Mutational analysis of a minibinder designed against a DUF2867 domain-containing protein

The target was a DUF2867 domain-containing protein, of which the sequence used here may represent a single domain. Its binding site was a largely helical surface where aliphatic and aromatic side chains lay alongside several charged and polar ones.

Target sequence: MAVEFPEGARLIRAALDRPDYQDAYAMELRPGMPRDPAAWTGVLRDAFPIAARRDGEVLMDVSTAGLDAWASIVVDDTYVILCSSVKTHAWRSRLYWGVVKRVHPFMARLMLARTHRNLDHAARKTG

Starting binder sequence: MLSEEEFREFVRMFKELVDAVGRGSPEAIRALIEFARRPRSMSERELYDFVERALERVRRAKQ

Predicted complex (target, then binder):
Amino acid sequence: MAVEFPEGARLIRAALDRPDYQDAYAMELRPGMPRDPAAWTGVLRDAFPIAARRDGEVLMDVSTAGLDAWASIVVDDTYVILCSSVKTHAWRSRLYWGVVKRVHPFMARLMLARTHRNLDHAARKTG
Amino acid sequence: MLSEEEFREFVRMFKELVDAVGRGSPEAIRALIEFARRPRSMSERELYDFVERALERVRRAKQ
């Protein structure tokens, strides 16, 4: 579900001043799921390095040429939240972001949902 | 539904396609526009195949 940028999204706020675009998608934690945000990176850590960590948040650099882009995973008592923050620096990058932002919500939700499903399955096996 | 290995490859390919958009590839731009207009019912396998074929076009056109 789409949500407002959570208060716990501190690393991603510090990473990018005055972003042009932000979004956040939440899923409910199920019993037995990890509270460590780093456990939620899944396949993202293979493609995007972890840039910073704190209690309750992990930050990943997802920048491409012409775009400063960051993603974080925030975990509180109830939700896991995938946050994204993007800034464009050139007029051509604004055009390209106009295209990419049309597919970004789909990819963000797919990655979060797939990781949620995998961790739910793992929790049921142990529990 | 894709295996974990196939999903990792899909993510890697998707990132490569987005990087090509950032470099100004006309083929990559067209592919993302097509992706954005895709039928909402497309399966993970169909999405994988779409991105794979789009990258083949991007790679051929880079000359």

The starting design was a minibinder of 63 residues with three helices. Its first two helices lay against a hydrophobic stretch of the target between Tyr96 and Met111, while its N-terminal region and third helix reached target Arg114. All structures and effects on binding described here were computed by a predictive model, and none was measured in the laboratory. In each round, mutations were made in the best design so far, termed the reference, and judged against it.

1. The Leu2Arg/Glu4Leu/Lys15Met variant showed far poorer predicted binding and was discarded. In the reference, the backbone of binder Leu2 hydrogen-bonded to target Arg114, Glu4 formed a salt bridge with that arginine and a hydrogen bond with target Asn118, and Lys15 rested against target Phe48. The variant could not be placed reliably on the target. Leucine cannot reproduce the polar interactions of Glu4, which may have contributed, but the three mutations were not separated.

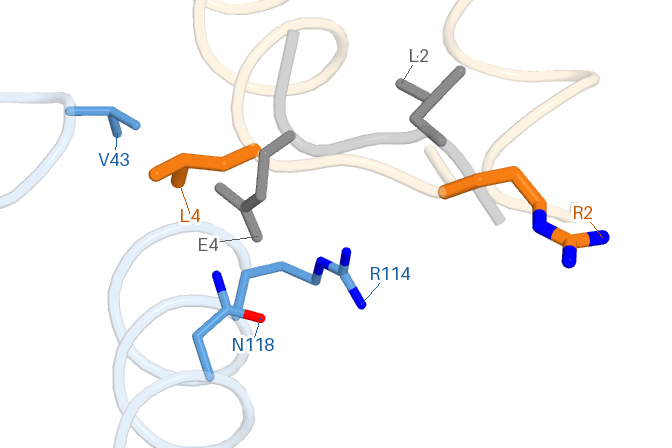
Binder mutations Glu4Leu and Leu2Arg beside target Val43, Arg114 and Asn118, with old side chains in gray, new ones in orange and target residues in blue. Dashes in these pictures mark polar contacts in a single prediction; the description keeps to bonds found in a majority of the models.

2. Taken on its own, Ile33Trp appeared to be binding-neutral in the model, and the reference stood. Ile33, in the binder's second helix, touched target Val99, and tryptophan kept that contact while extending to target Arg102. The position evidently had room for a large ring, although the added reach brought no clear benefit.

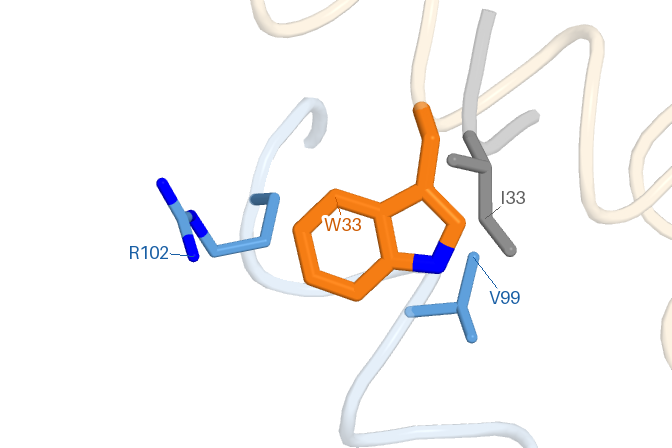
Binder mutation Ile33Trp with target Val99 and Arg102.

3. When Phe14Ile, Lys15Glu and Leu32Phe were put into the binder, predicted affinity fell sharply, and the set was rejected. Binder Phe14 had lain against target Val103 and Met107, Lys15 against Phe48, and Leu32 against Val99 and Val100. No dependable bound structure emerged for the variant. Removing one aromatic ring, adding another and reversing a charge could each have disturbed the fit.

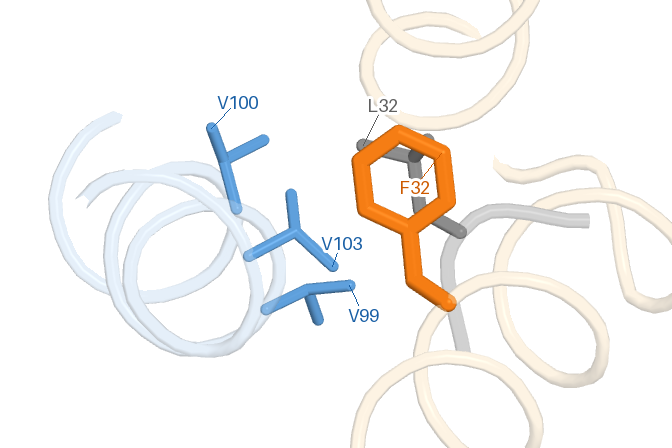
Binder mutation Leu32Phe with target Val99, Val100 and Val103.

4. The Asp19Glu/Leu32Phe variant showed poorer computed binding and was not kept. Binder residue 19 only grazed target Thr64, whichever acid it carried. Phe32 added target Val103 to the leucine's contacts with Val99 and Val100, but binder Ile33 lost target Val99 and binder Arg38 lost target Phe106. The bulkier ring may therefore have gained its contact at the expense of the rest of the second helix.

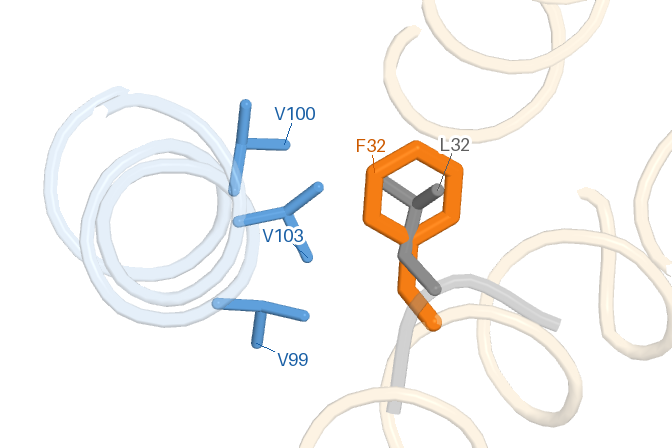
Target Val99, Val100 and Val103 around binder mutation Leu32Phe.

5. Taken on its own, Phe14Tyr appeared to favor binding strongly in the prediction, and this variant became the reference. In the first helix, tyrosine preserved the packing against target Val103 and Met107 and also reached Met111. Along the same helix, binder Phe10 gained target Leu110, Val11 gained Leu44 and Lys15 gained Ala47, while in the second helix Ile33 lost Val99. Tyrosine retains the flat ring that suits these nonpolar side chains and adds only a hydroxyl. No hydrogen bond to the target was identified for that group, so improved seating of the helix was only a tentative explanation.

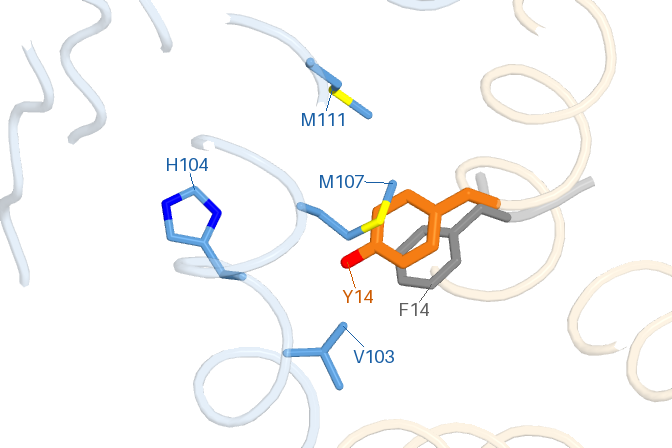
Binder mutation Phe14Tyr with target Val103, His104, Met107 and Met111.

6. When Glu4Asp, Phe35Ser and Glu44Gln were introduced, modelled affinity fell steeply, and none was retained. In the reference, binder Glu4 touched target Val43, Phe35 covered target Val103, Phe106 and Met107, and Glu44 formed a salt bridge with target Arg114. The model found no convincing arrangement for the new complex. Replacing a broadly packed ring with a small, polar serine was a plausible cause, though the shortened acid and the lost charge may also have mattered.

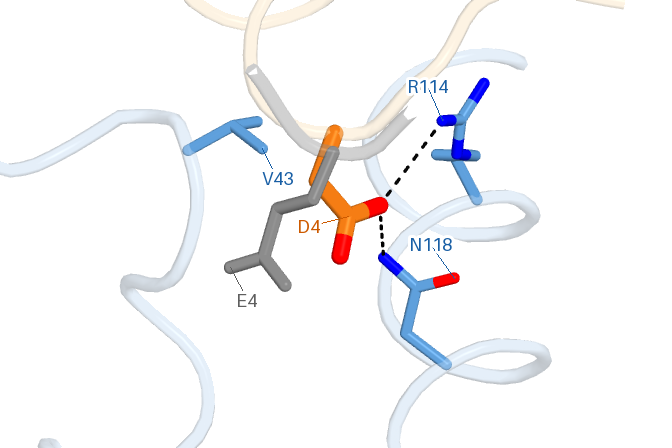
Binder mutation Glu4Asp with target Val43, Arg114 and Asn118.

7. The Leu2Tyr/Tyr14Met variant showed much poorer predicted binding and was set aside. Binder Leu2 had bonded to target Arg114 through its backbone, which a tyrosine could in principle also do, whereas Tyr14 had used its side chain against target Val103, Met107 and Met111. The variant's placement was too uncertain to read contacts from. As in round 3, a large decline accompanied loss of the ring at position 14, suggesting that an aliphatic chain was a poor substitute, although neither round isolated that change.

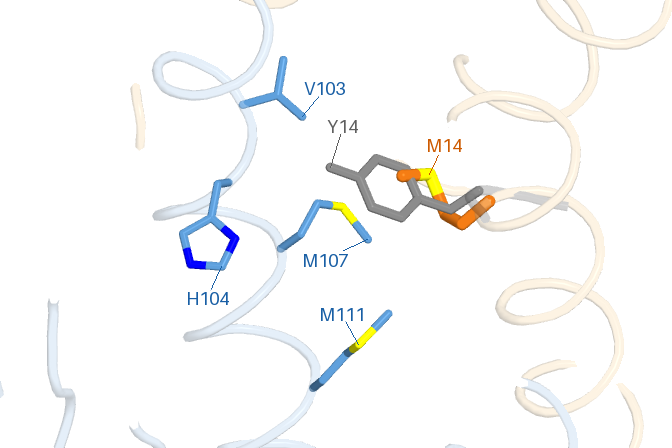
Binder mutation Tyr14Met with target Val103, His104, Met107 and Met111.

8. Taken together, Phe10Ile and Val21Phe appeared to disfavor binding in the model and were dropped. Both lay in the first helix. Binder Phe10 had packed against target Met107 and Leu110, but the smaller isoleucine scarcely reached Met107. Phe21, despite its size, kept target Tyr96 and lost Val100. Elsewhere, binder Ser3, Tyr14 and Val18 lost contacts with target Arg114, Met111 and Val100, respectively. New contacts from binder Val11 to target Val43 and from Leu47 to Met107 apparently did not compensate.

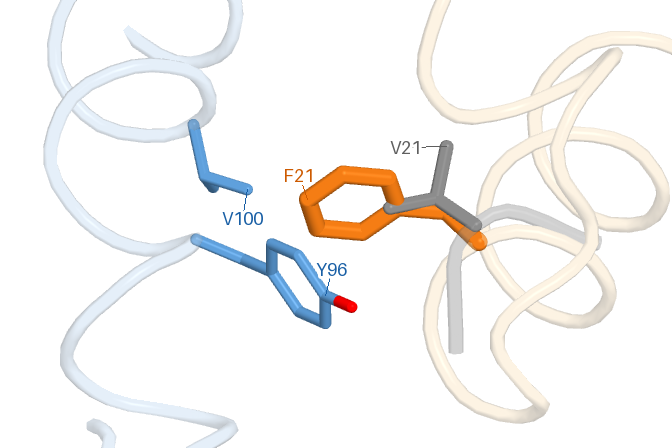
Binder mutation Val21Phe with target Tyr96 and Val100.

9. When Phe7Glu was put into the binder, predicted affinity fell drastically, so phenylalanine was retained. This first-helix residue had nestled among target Val43, Leu110, Met111 and Arg114, and without it the model gave no trustworthy complex. Although glutamate might have paired with the arginine, it probably removed essential hydrophobic packing and brought a charge into mostly nonpolar surroundings, where shedding water is costly.

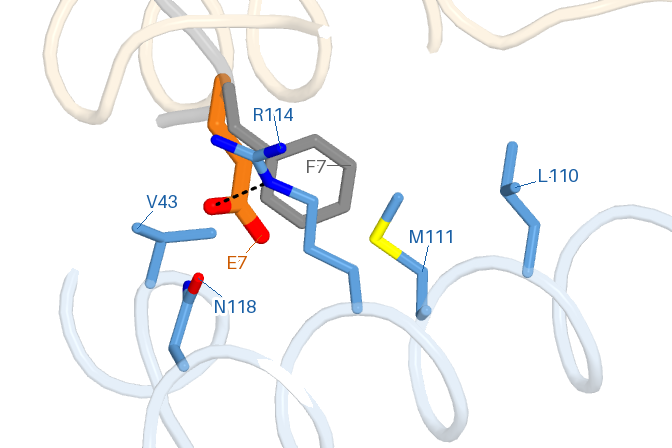
Binder mutation Phe7Glu with target Val43, Leu110, Met111, Arg114 and Asn118.

10. The Tyr14Phe/Val18Leu/Ala20Glu variant showed far poorer computed binding and was rejected. Binder Phe14 held target Val103 and Met107 but not Met111. Leu18 exchanged the valine's packing against target Val100 for glancing contacts with Thr64, Tyr96 and Val100, and residue 20 had no persistent partner in either form. Binder Phe10 and Val11 lost the contacts gained in round 5, and Asp19 lost a hydrogen bond to target Thr64, although Val11 gained target Val43 and Ile33 regained Val99. The reversion and the longer chain at position 18 may together have unsettled the first helix.

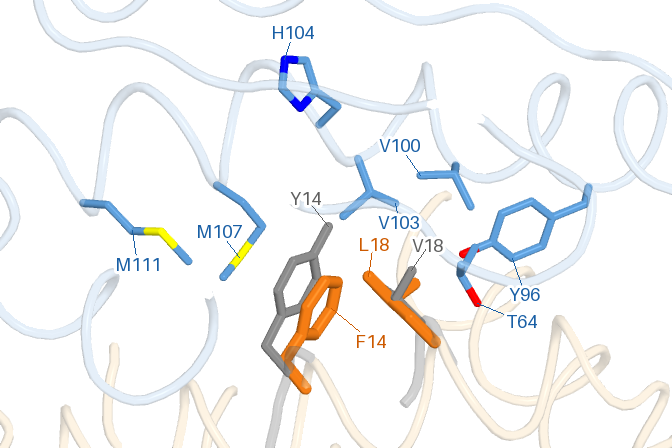
Binder mutations Tyr14Phe and Val18Leu with target Thr64, Tyr96, Val100, Val103, Met107 and Met111.

11. Taken as a set, Asp19Glu, Ala20Glu and Pro39Met appeared to favor binding in the prediction, and all three entered the reference. Binder Pro39 had made no lasting contact, whereas Met39 reached from the second helix to target Val103 and Phe106. Glu19 gave up the hydrogen bond to target Thr64, and Glu20 remained unengaged. Binder Lys15 gained a hydrogen bond to the backbone of target Ala47, and Glu44 a salt bridge with target Arg117, while binder Tyr14, Ile29 and Phe35 lost Met111, Val99 and Phe106, respectively. Replacing proline with a longer, helix-compatible residue was a reasonable explanation, but that mutation was not tested alone.

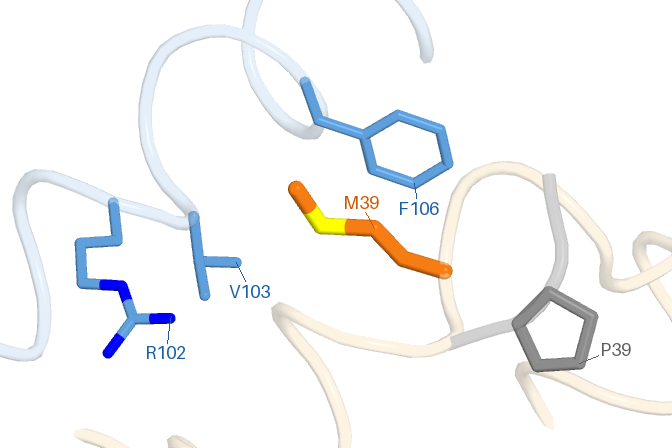
Binder mutation Pro39Met with target Arg102, Val103 and Phe106, the earlier binder superimposed on the new pose.

12. When Glu44Gln was put into the third helix, modelled affinity held about level, and glutamate was kept. The salt bridges to target Arg114 and Arg117 gave way to a hydrogen bond with Arg114 and packing against Leu110, while binder Phe35 recovered target Phe106. A neutral polar group thus seemed sufficient here, making this mutation an unlikely sole cause of the decline in round 6.

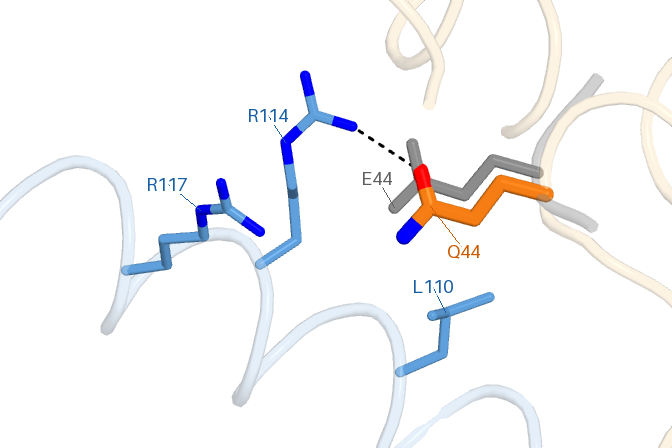
Binder mutation Glu44Gln with target Leu110, Arg114 and Arg117.

13. The Glu9Lys/Ile33Leu variant showed better predicted binding and became the reference. Binder Leu33 settled against target Val99 and Arg102, which isoleucine had only brushed. Residue 9 made no consistent target contact before or after, but binder Arg12 gained packing and a salt bridge with target Asp46. Binder Glu4 also packed against target Asn118, while Ser3 lost its backbone hydrogen bond to Arg114. Because tryptophan at position 33 had reached the same partners without benefit, the leucine's contacts were an incomplete explanation, and the charge reversal at position 9 may have helped indirectly.

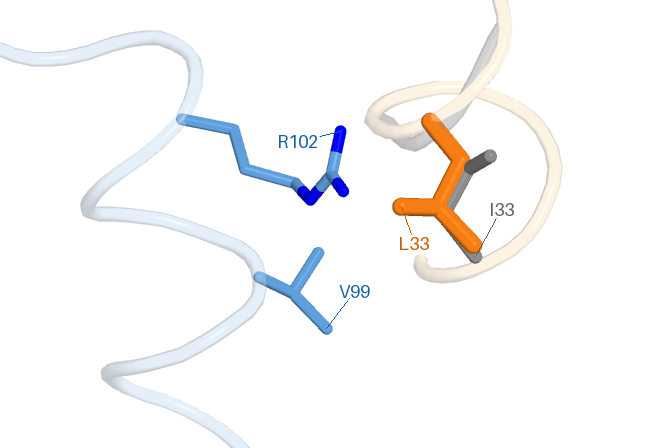
Binder mutation Ile33Leu with target Val99 and Arg102.

14. Taken on its own, Met39Lys appeared roughly binding-neutral in the model and was not adopted. Lysine kept the contact with target Phe106, presumably through its aliphatic portion, but lost Val103. Binder Phe35 and Ala36 gained target Phe106 and Arg102, respectively, while Arg40 lost Phe106 and Glu4 lost Asn118. Methionine's contact with Val103 therefore seemed dispensable.

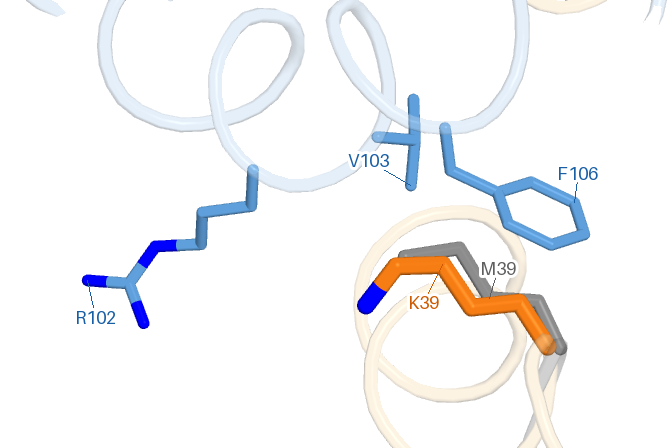
Binder mutation Met39Lys with target Arg102, Val103 and Phe106.

15. When Arg12Tyr and Val18Trp were put into the first helix, predicted affinity fell, and both were discarded. Tyr12 still lay against target Asp46 and Ala47, but a hydrogen bond to the Asp46 backbone replaced the salt bridge. Trp18 kept target Val100 and extended to Val62 and Thr64. Binder Ser3 and Glu4 regained polar contacts with target Arg114, yet Glu4, Phe10 and Val21 lost packing against Asn118, Leu110 and Val99, respectively. Either the lost charge pair or displacement by the large indole could have been responsible.

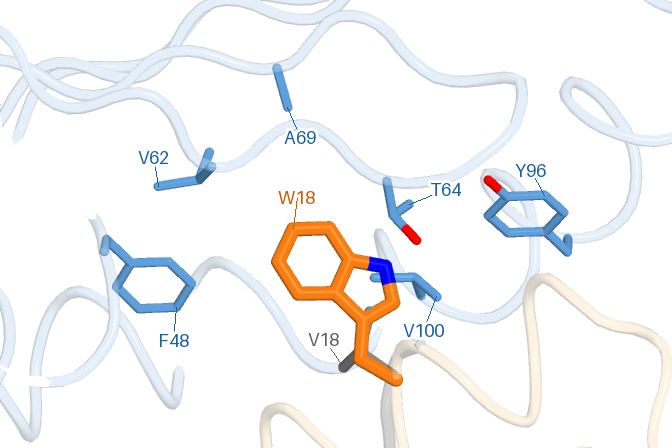
Binder mutation Val18Trp with target Phe48, Val62, Thr64, Ala69, Tyr96 and Val100.

16. The Tyr14Phe variant showed poorer computed binding, so tyrosine stayed. Both rings contacted target Val103 and Met107. Elsewhere, binder Val11 traded target Phe48 for Val43, Arg12 and Glu4 lost packing against target Asp46 and Asn118, and Ser3 and Glu4 gained polar contacts with Arg114. This isolated reversion supported the preference seen in round 5, even though Tyr14 no longer reached Met111. The residue's direct contacts thus did not explain the hydroxyl's advantage.

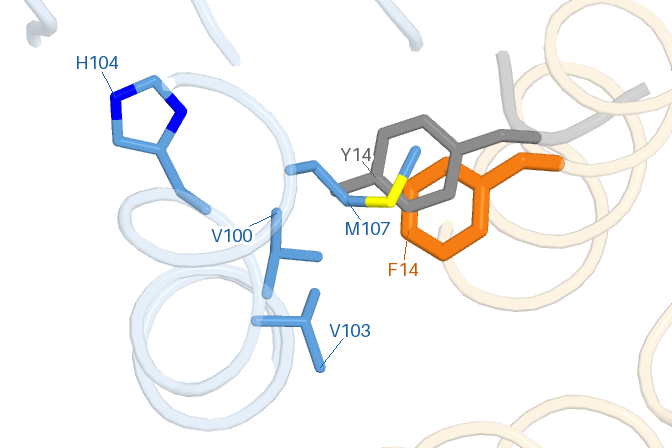
Binder mutation Tyr14Phe with target Val100, Val103, His104 and Met107.

The best design overall came from round 13 and carried Glu9Lys, Phe14Tyr, Asp19Glu, Ala20Glu, Ile33Leu and Pro39Met. It was predicted to bind far better than the starting design, and its interface was modelled with confidence.

Final binder sequence: MLSEEEFRKFVRMYKELVEEVGRGSPEAIRALLEFARRMRSMSERELYDFVERALERVRRAKQ

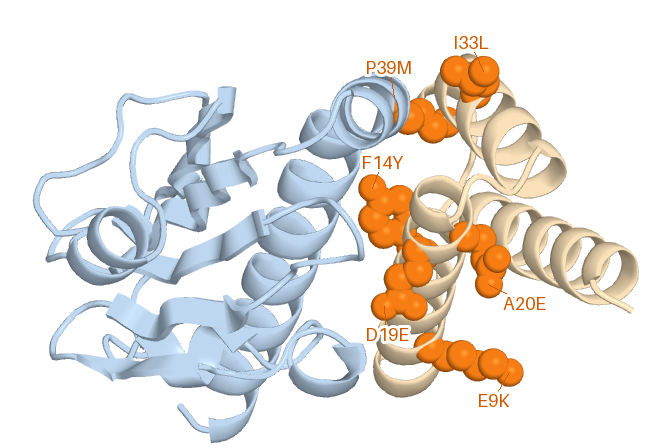
The final complex, with the target in pale blue, the binder in pale orange and side chains that differ from the starting design as orange spheres.

Against this target, the predictions favored an aromatic binder face over the hydrophobic surface formed by target Val43, Val103, Met107, Leu110 and Met111. Single mutations supported binder Phe7 over glutamate and Tyr14 over phenylalanine, while support for Phe10 and Phe35 came only from combined mutations. Near target Val99 and Val100, the favored binder residues were the moderately sized aliphatics Val18, Val21, Leu32 and Leu33. Binder position 39 accepted methionine or lysine against target Phe106, and position 44 accepted glutamate or glutamine against Arg114. The best design also paired binder Arg8 and Arg12 with target Asp46, and Glu4 with target Asn118. The predictions argued against an acid at binder position 7 and, less certainly because other mutations were present, against removing the rings at 10, 14 or 35 or enlarging 18, 21 or 32, even where a larger side chain touched more of the target.